A nonpolar patch bordered by charges asks two things of a binder at once. The patch has to be covered closely enough to displace water, while any charged group buried along with it needs a new polar partner. A largely helical site on a bacterial stress-response A/B barrel domain-containing protein posed this problem to an antibody Fv, presenting proline, valine and leucine among several carboxylates and an arginine.

Target sequence: MFIHSVYFWLKPALSAQDHQTFLEGIASLTEIETVAHGYWGKPAATDRPIIEKGYSYGLVLVFKDQEAHDAYQVDPVHDLFRERCSPFWNRVTIFDTVQEA

Starting Fv: VH: QLQLQESGPGLVKPSETLTLTCTVSGGSINTWNSYWVWIRQPPGKGLEWIGHILYGGTPKYNPSLKSRVTVSVDTSKNQFSLKLNSVAATDTALYYCARQLVIKSSASIDIWGQGTLVTVSS VL: QSALTQPASVSGSPGQSITISCTGTSSDVGGLEFVSWYQQHPGKAPELMIYKVSKRPSGVSDRFSGSKSGNTASLTISGLQAEDEADYYCSSYLKGGLVVFGGGTKLTVL

In silico complex, binder last:
């Protein structure tokens, strides 16, 4: 399993329309053919000091293997998302995790 | 229901600039997931992708034409345009505008204009 | 351009099946995961027949099917009919958002 976790810090002054466009964009990524499982949402209502809660939205995509992840990275829907939505964030953090054997 | 129609001159002199316009009807050019495309076909030859533009995005061009081509969008007229500088006889072709739709892990050209013939001649 | 190679012509008889190949000549075509096929009758605009290697748009006959193996995509037309006589182009979405067409294949129905 290859797990691709992405956390977005959106610009604070986004219009309602731009925010909605981002939500449509992030949802579209979960529908890419090589994605086995996809989830996205806001930070959970948890408050321990070690918990990162500064992001606006998190995205977790599970792939069968790295080949499926590499296919996702070149998918036309992924290109559209980056072109449409990359102006909407200040920061993105990515964690790629491979399941241990 | 979405329809595309090319317009512009049928004849252009060598070294001049070709300008073509595509009018979009039955839908908005300002869509989230559509690229607006120019393709040409020289007489008796194959299709050549010229370039495309996503509304609000950066245009992309065929590397062989990039130095001479500009594609732009006019949302107030629901149109997109092709400008090709310094034309030569080899630019004589049938020019198509088209829509490339990006959905469900695909990027296909699903709607084509009828095409307009442009002849480059003195 | 030159990134996709198609045979110049193919032929078949009514009722037969034929296959048109589209071979990638560059690693940039990504194993042909984003191949589309277009049919063009003389004097007409191209029409999308197959997208994403094997999917048919609504209204396209199930006589048309697509597949790939390695760096070669294939369009198969079963039960050939006279109206299938046309030029056929493959196309691929390339890394970086560029698009390329194959050189085209003239199908003759004998």
């Amino acid at each position: 399993m290859f797990i691709h976790s992405v956390y977005f810090w959106l610009k604070p002054a986004l219009s309602a329309q731009d925010h909605q466009t981002f939500l449509e964009g992030i949802a579209s990524l979960t529908e890419i053919e090589t994605v086995a499982h996809g989830y996205w949402g806001k930070p959970a209502a948890t408050d321990r000091p070690i918990i990162e809660k500064g992001y606006s939205y998190g995205l977790v995509l599970v792939f069968k293997d790295q080949e499926a992840h590499d296919a996702y990275q070149v998918d036309p829907v992924h290109d559209l998302f980056r072109e449409r939505c990359s102006p909407f964030w200040n920061r993105v953090t990515i964690f790629d995790t491979v399941q241990e054997a | 229901q979405l329809q595309l129609q090319e317009s512009g001159p049928g004849l252009v002199k060598p070294s001049e600039t070709l300008t073509l316009t595509c009018t979009v009807s039955g839908g908005s050019i300002n869509t989230w997931n559509s690229y607006w495309v120019w393709i040409r076909q020289p007489p008796g030859k194959g299709l050549e992708w010229i370039g495309h533009i996503l509304y609000g995005g950066t245009p992309k061009y065929n590397p062989s034409l990039k130095s001479r081509v500009t594609v732009s969008v006019d949302t107030s007229k629901n149109q997109f345009s092709l400008k090709l500088n310094s034309v030569a006889a080899t630019d004589t072709a049938l020019y198509y505008c088209a829509r490339q739709l990006v959905i469900k892990s695909s990027a296909s050209i699903d709607i084509w204009g009828q095409g307009t013939l442009v002849t480059v001649s003195s | 351009q030159s990134a996709l190679t198609q045979p110049a012509s193919v032929s078949g008889s009514p009722g037969q099946s034929i296959t048109i190949s589209c071979t990638g000549t560059s690693s940039d075509v990504g194993g042909l995961e984003f191949v589309s096929w277009y049919q063009q009758h003389p004097g007409k605009a191209p029409e999308l027949m197959i997208y994403k290697v094997s999917k048919r748009p609504s209204g396209v006959s199930d006589r048309f099917s697509g597949s790939k193996s390695g760096n070669t995509a294939s369009l198969t037309i079963s039960g050939l009919q006279a109206e299938d006589e046309a030029d056929y182009y493959c196309s691929s979405y390339l890394k970086g958002g560029l698009v390329v067409f194959g050189g085209g294949t003239k199908l003759t129905v004998l």

All structures and binding effects described here were predicted by computation, and none was measured in a laboratory. Antibody residues are marked HC or LC for the heavy or light chain and are numbered sequentially along each chain. Residues without a prefix belong to the target.

In the starting model, HC Val102, HC Ala107, LC Phe34 and LC Tyr93 surrounded Pro76, while HC Trp32 and HC Leu54 lay against Leu80 and Arg84. The heavy-chain backbone made hydrogen bonds to Arg84. Among the acidic residues, Glu83 was paired with HC Tyr35, Asp75 with HC Ser105, Asp79 with LC Tyr93 and Glu33 with LC Lys52. This design was the first reference, meaning the best design so far, from which each candidate was made and against which it was judged.

The first candidate, HC p.Trp32Tyr + HC p.Ser108Ala, was predicted to improve binding. Tyrosine kept the tryptophan's contacts with Gly25, Leu80 and Arg84, including the backbone hydrogen bond, and exchanged Ser28 for Thr21 and Glu24. The smaller ring may have fitted better along that helix. HC position 108 had no persistent target contact before or after, although an indirect contribution could not be excluded. Both replacements entered the reference.

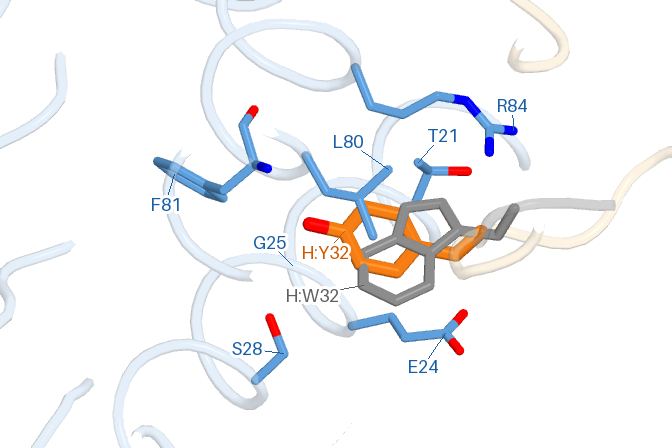
HC p.Trp32Tyr beside Thr21, Glu24, Gly25, Ser28, Leu80 and Arg84, with the old side chain in gray, the new one in orange and target residues in blue. Here and below, any dashes link polar atoms that lie close in one sampled model; the discussion ignores those that don't recur across predictions.

HC p.Tyr32Trp + LC p.Glu33Tyr was disfavored by the calculation. The restored tryptophan regained Ser28 at the expense of Thr21 and Glu24. LC Tyr33 reached Val74, and LC Leu32 settled against Asp70 and Val74, but a salt bridge from LC Lys55 to the target's Glu33 disappeared. The added light-chain packing apparently did not repay these losses.

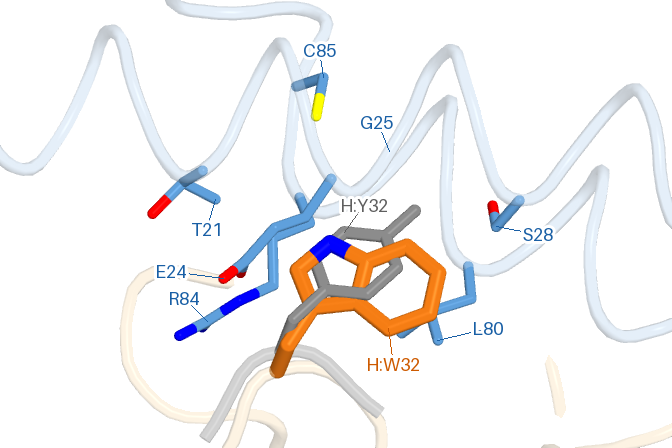
HC p.Tyr32Trp with Thr21, Glu24, Gly25, Ser28, Leu80 and Arg84.

With HC p.Tyr32Glu + LC p.Tyr93Glu, the modelled interface deteriorated sharply. No reliable arrangement of the complex emerged, so only the old contacts could guide an explanation. HC Tyr32 had rested against Glu24 and Leu80, while LC Tyr93 had covered Pro76 and hydrogen-bonded to Asp79. Each replacement removed an aromatic surface and probably brought a negative charge close to another.

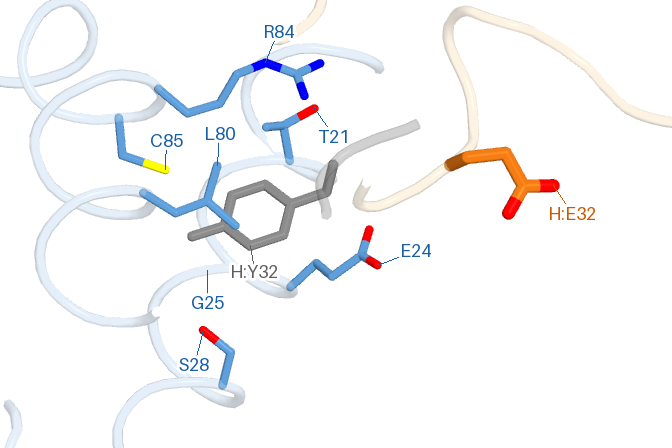
HC p.Tyr32Glu, laid onto the reference pose, near Thr21, Glu24, Gly25, Leu80 and Arg84.

The candidate HC p.Tyr32Met + HC p.Ala107Ser was expected to reduce affinity. Methionine still reached Thr21, Glu24 and Arg84, but it lost Gly25, Leu80 and the backbone hydrogen bond to Arg84. A flexible chain seemed an incomplete substitute for a flat ring. HC Ser107 stayed against Pro76, where placing a hydroxyl beside a nonpolar surface may have added to the cost.

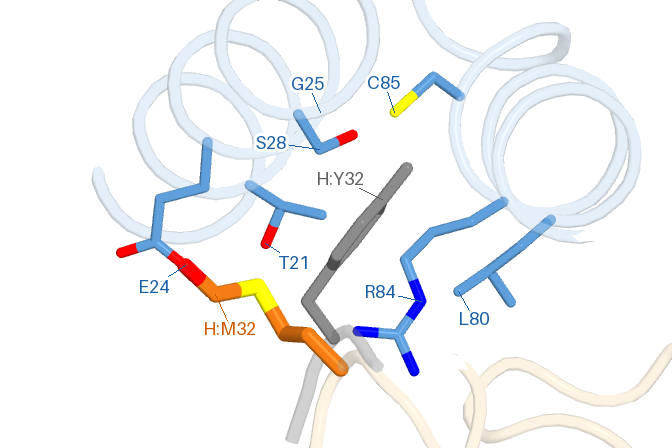
HC p.Tyr32Met among Thr21, Glu24, Gly25, Leu80 and Arg84.

HC p.Tyr32Phe + HC p.Ser105Lys was predicted to impair binding severely. The antibody could not be placed with confidence. HC Ser105 had made hydrogen bonds to Asp75 and the backbone of the target's Glu33, a short-range arrangement that lysine was unlikely to reproduce despite its complementary charge. The effect of removing the hydroxyl from HC Tyr32 could not be separated from this.

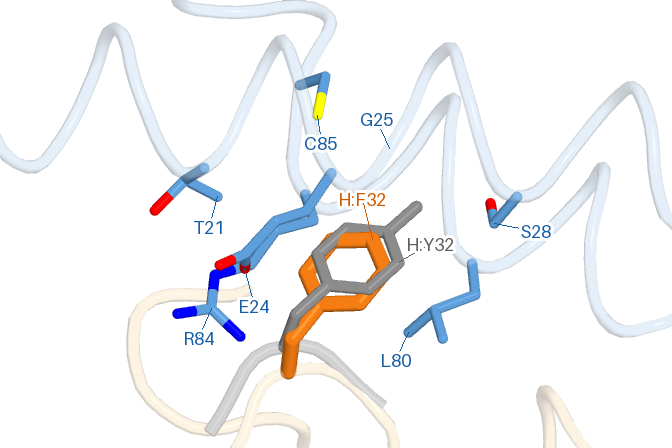
HC p.Tyr32Phe alongside Thr21, Glu24, Gly25, Leu80 and Arg84.

The combination HC p.Tyr32Glu + HC p.Gly56Glu + HC p.Val102Phe + HC p.Ala107Trp was strongly disfavored. Its binding geometry was uncertain. In the reference, HC Val102 had fitted against Pro76, Val77 and Leu80, and HC Ala107 against Pro76, so large rings may have overfilled this region. The candidate also gave up the HC Tyr32 ring and brought two more carboxylates toward an acidic surface.

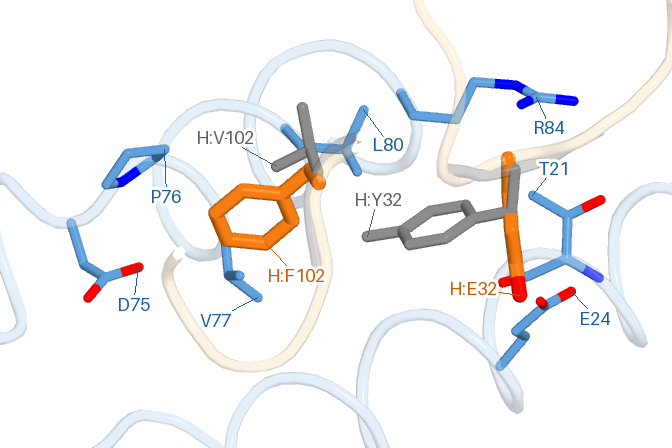
HC p.Tyr32Glu + HC p.Val102Phe, laid onto the reference pose, with Glu24, Pro76, Val77, Leu80 and Arg84.

HC p.Tyr32Arg + HC p.Gly57Asp was expected to hurt binding greatly. Again the model gave no dependable pose. Arginine would have put a positive charge where tyrosine had lain against Arg84, and aspartate a negative one where glycine had grazed Glu83. Repulsion was plausible at either position.

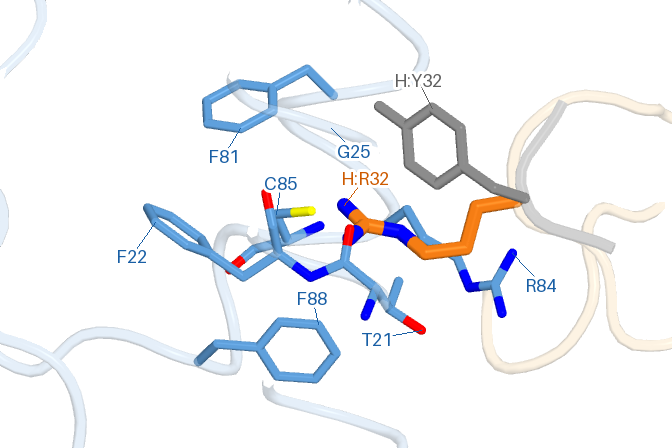
HC p.Tyr32Arg, laid onto the reference pose, near Thr21, Phe22, Gly25, Phe81 and Arg84.

With HC p.Asn30Thr + HC p.Gly57Ile, the modelled interface improved. Threonine gave up the asparagine's hydrogen bond to Arg84 and kept only a marginal contact, whereas isoleucine turned a glancing approach to Glu83 into real packing. Glutamate has a short hydrocarbon stem, and covering it may have outweighed the lost bond, although neither replacement was tested alone. This candidate became the reference.

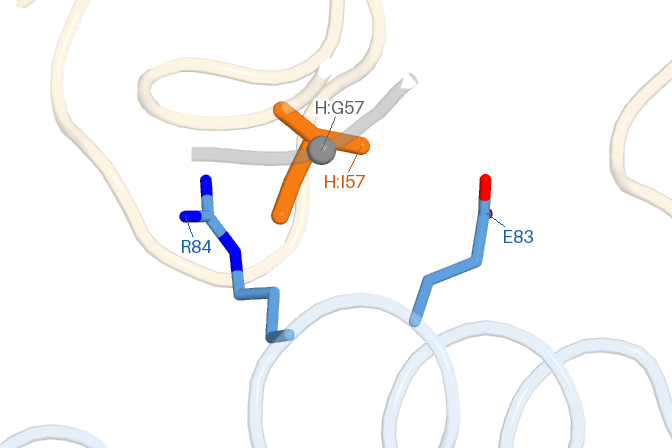
HC p.Gly57Ile beside Glu83 and Arg84.

HC p.Tyr35Lys + LC p.Lys52Ala was expected to reduce affinity markedly. HC Tyr35 had touched Leu80 and hydrogen-bonded to Glu83, and LC Lys52 had formed a salt bridge with the target's Glu33. Neither new residue held a lasting contact. The antibody also shifted, so that HC Thr31 and HC Tyr32 lost their backbone hydrogen bonds to Arg84 and HC Tyr32 left Glu24. One or both of the original side chains probably helped to orient the whole Fv.

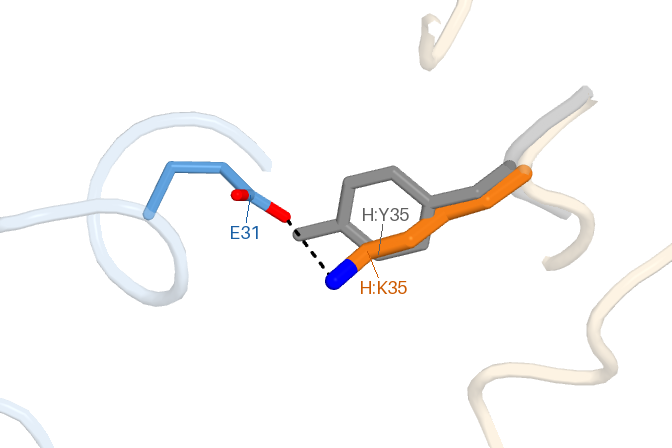
HC p.Tyr35Lys with the target's Glu31, the old binder laid onto the new pose.

The candidate HC p.Tyr55Met + HC p.Gln100Leu + LC p.Glu33Lys + LC p.Pro57Ala was favored by the calculation. Direct contacts did not explain this, since HC Met55 simply kept the backbone hydrogen bond to Arg84 and the other three positions had no consistent contact before or after. The gains appeared elsewhere, with HC Ile57 reaching Arg84 and LC Leu32 resting on Ala71 and Val74. Small loop adjustments, or a more positive charge facing an acidic site, may have contributed. All four replacements were carried forward.

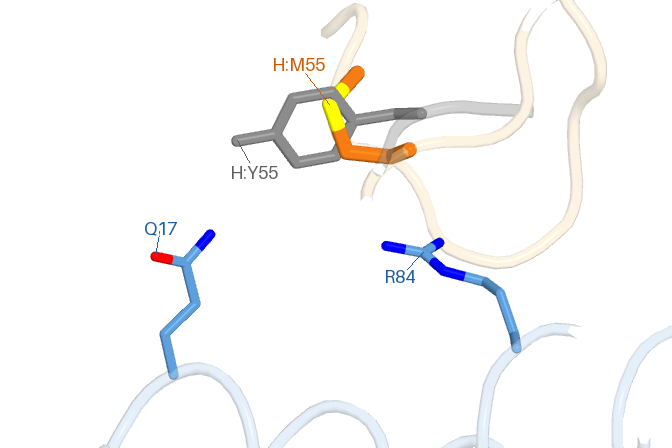
HC p.Tyr55Met with Gln17 and Arg84.

For HC p.Val102Glu + HC p.Ser106Gly + LC p.Tyr93His + LC p.Gly97Leu, binding was predicted to be greatly impaired. No well-defined complex was obtained. Glutamate would have set a charge against Pro76, Val77 and Leu80, and histidine might have fallen short of the tyrosine's hydrogen bond to Asp79. The other two positions had only brushed the target, but adding or removing a glycine could have altered their loops.

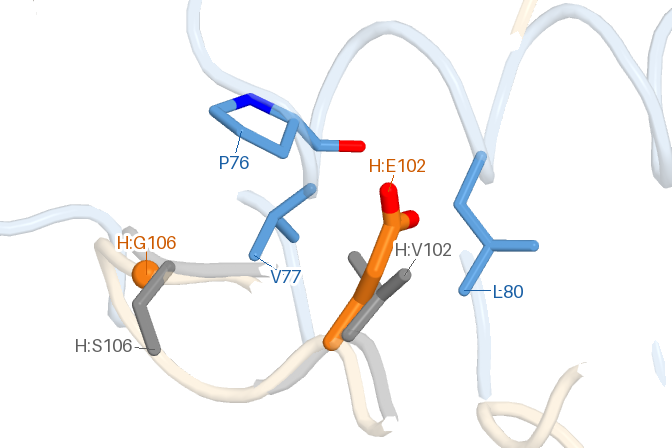
HC p.Val102Glu + HC p.Ser106Gly near Pro76, Val77 and Leu80.

HC p.Leu54Asn + HC p.Ile57Lys was heavily disfavored by the calculation. Both aliphatic residues had lain against Glu83 and Arg84. Asparagine retained Leu80 and hydrogen-bonded to Arg84, while lysine merely skimmed Glu83 and Pro87. HC Tyr32 gained a hydrogen bond to the Phe81 backbone, but HC Lys60 lost its salt bridge to Glu83, and LC Leu32 left Ala71 and Val74. The new hydrogen bonds seemed poor compensation, perhaps because polar groups must give up bonds to water in order to form them.

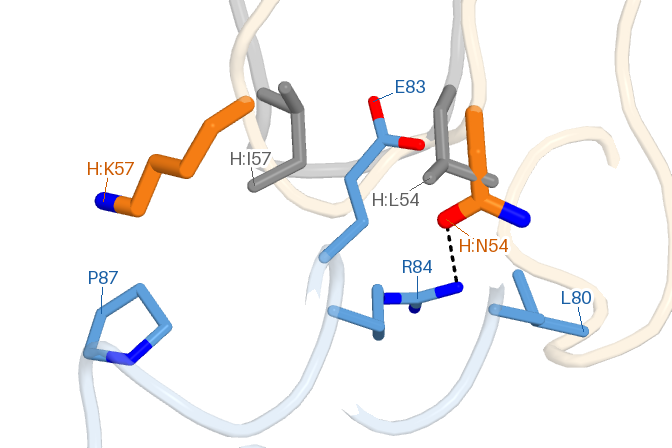
HC p.Leu54Asn + HC p.Ile57Lys with Leu80, Glu83, Arg84 and Pro87.

The pair HC p.Tyr35Arg + HC p.Ile103Thr was expected to hurt. Arginine formed salt bridges with Asp79 and Glu83, but the tyrosine's packing against Leu80 and Glu83 was gone. A ring that combined nonpolar contact with a hydrogen bond may have suited this spot better than a charge that was costly to desolvate. HC position 103 remained at the fringe of Val77, and its share in the result was unresolved.

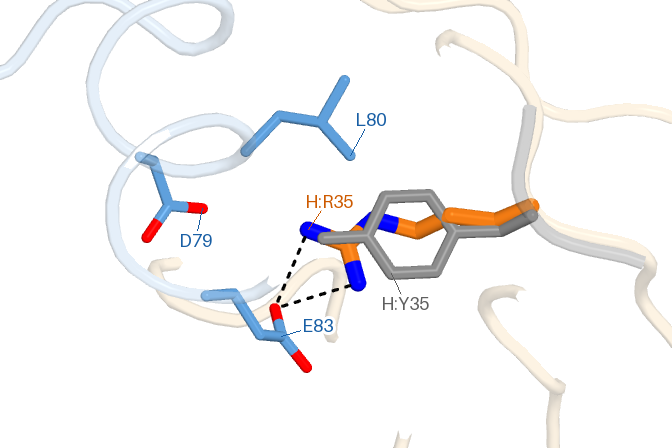
HC p.Tyr35Arg beside Asp79, Leu80 and Glu83.

After HC p.Ser105Ile + LC p.Phe34Thr, the modelled interface deteriorated substantially. Isoleucine still touched the target's Glu33 and Asp75 but made neither of the serine's hydrogen bonds, and threonine scarcely reached Pro76, which phenylalanine had covered. The likely mismatch ran both ways, with hydrocarbon offered to polar groups and a small polar residue offered to a nonpolar ring.

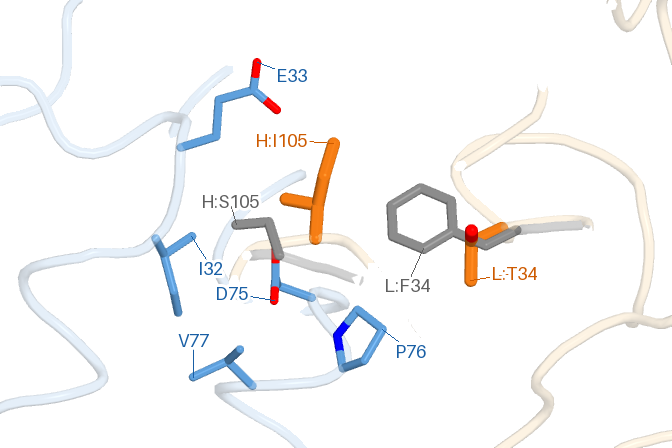
HC p.Ser105Ile + LC p.Phe34Thr with the target's Ile32, Glu33, Asp75, Pro76 and Val77.

HC p.Ile57Leu + LC p.Leu32Asp was predicted to impair binding. HC Leu57 met Glu83 and Arg84 just as isoleucine had, so the contacts revealed no penalty for its different branching. LC Asp32 kept Val74 but lost Ala71. A carboxylate facing these nonpolar residues was the more evident liability, though it was not examined separately.

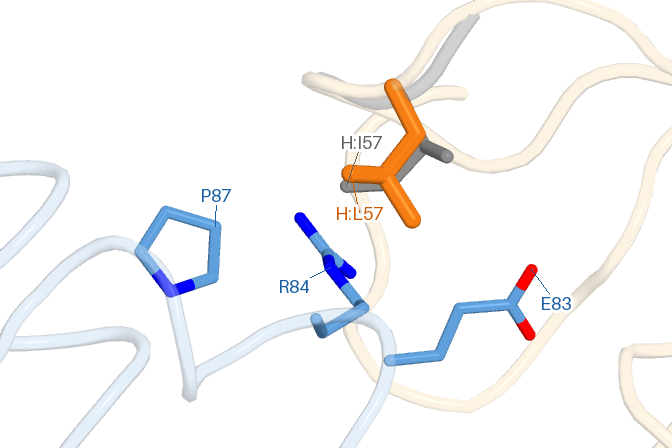
HC p.Ile57Leu near Glu83, Arg84 and Pro87.

The candidate HC p.Tyr32Trp + HC p.Met55Tyr + HC p.Ile57Gln + LC p.Phe34Tyr was expected to reduce affinity greatly. Tryptophan again missed Thr21 and Glu24, and glutamine made only faint contact with Glu83 and Arg84. HC Tyr55 preserved the backbone hydrogen bond to Arg84, and LC Tyr34 stayed on Pro76. Thinner packing at two heavy-chain positions offered a plausible explanation, without clearing the other replacements.

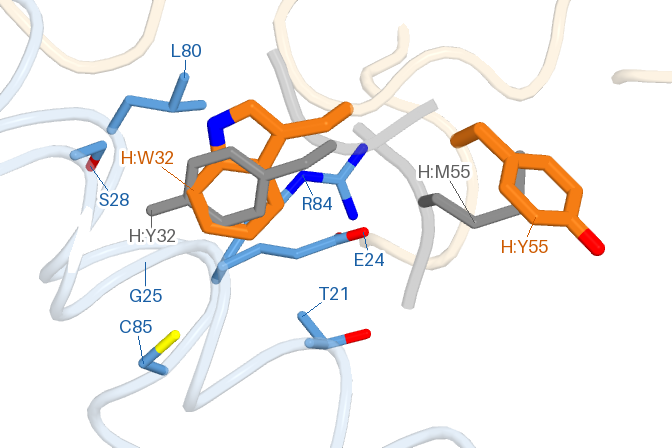
HC p.Tyr32Trp + HC p.Met55Tyr among Thr21, Glu24, Gly25, Leu80 and Arg84.

HC p.Tyr35Asn + HC p.Ile57His was strongly disfavored by the calculation. The short asparagine lost the tyrosine's packing and hydrogen bond with Glu83 and hardly reached Leu80. Histidine stayed against Arg84 and traded packing on Glu83 for a hydrogen bond to its backbone, which apparently could not make up for the contacts removed.

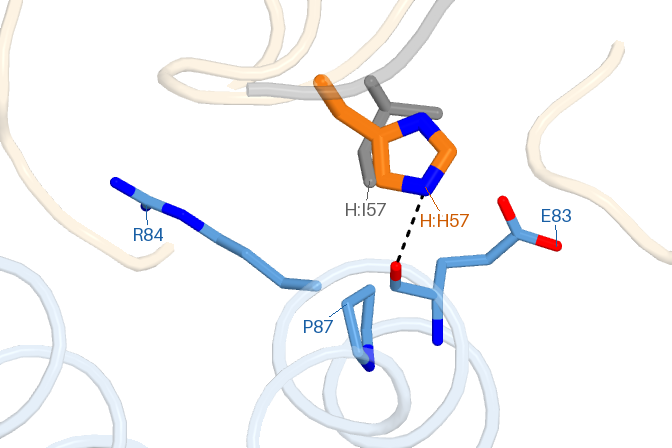
HC p.Ile57His with Glu83, Arg84 and Pro87.

The best design overall was therefore the tenth candidate, which differed from the start by HC p.Asn30Thr + HC p.Trp32Tyr + HC p.Tyr55Met + HC p.Gly57Ile + HC p.Gln100Leu + HC p.Ser108Ala + LC p.Glu33Lys + LC p.Pro57Ala. It was predicted to bind far better than the starting Fv, and its interface was modelled with confidence.

Final Fv: VH: QLQLQESGPGLVKPSETLTLTCTVSGGSITTYNSYWVWIRQPPGKGLEWIGHILMGITPKYNPSLKSRVTVSVDTSKNQFSLKLNSVAATDTALYYCARLLVIKSSAAIDIWGQGTLVTVSS VL: QSALTQPASVSGSPGQSITISCTGTSSDVGGLKFVSWYQQHPGKAPELMIYKVSKRASGVSDRFSGSKSGNTASLTISGLQAEDEADYYCSSYLKGGLVVFGGGTKLTVL

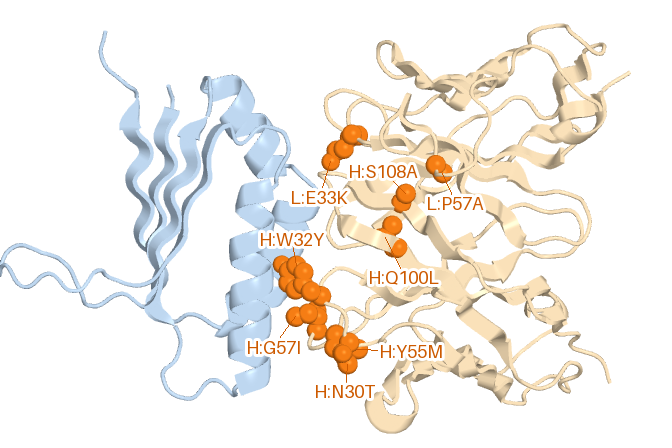
The whole final complex, with the target in pale blue, the binder in pale orange and the side chains that differ from the start as orange spheres.

Because every candidate combined replacements, the preferences of single positions remained inferences. Over the nonpolar patch of Pro76, Val77 and Leu80, the predictions favored the compact HC Val102 and HC Ala107, flanked by the rings of LC Phe34 and LC Tyr93, with LC Leu32 extending the cover to Ala71 and Val74. They favored tyrosine at HC position 32, spanning from Thr21 and Glu24 to Leu80 and Arg84, and at HC position 35, where it both packed and hydrogen-bonded. Even the charged Glu83 and Arg84 were best served by aliphatic neighbours, HC Leu54 and HC Ile57, while HC Lys60 paired with the glutamate and the heavy-chain backbone bonded to the arginine. The small hydroxyl side chain of HC Ser105, the hydroxyl of LC Tyr93 and the charge of LC Lys52 supplied partners for Asp75, Asp79 and the target's Glu33.

The predictions went against candidates that exchanged these contact rings or aliphatic side chains for charged or small polar residues, or that crowded HC positions 102, 105 and 107 with larger ones. New salt bridges and hydrogen bonds did not rescue any candidate that had given up packing to make them.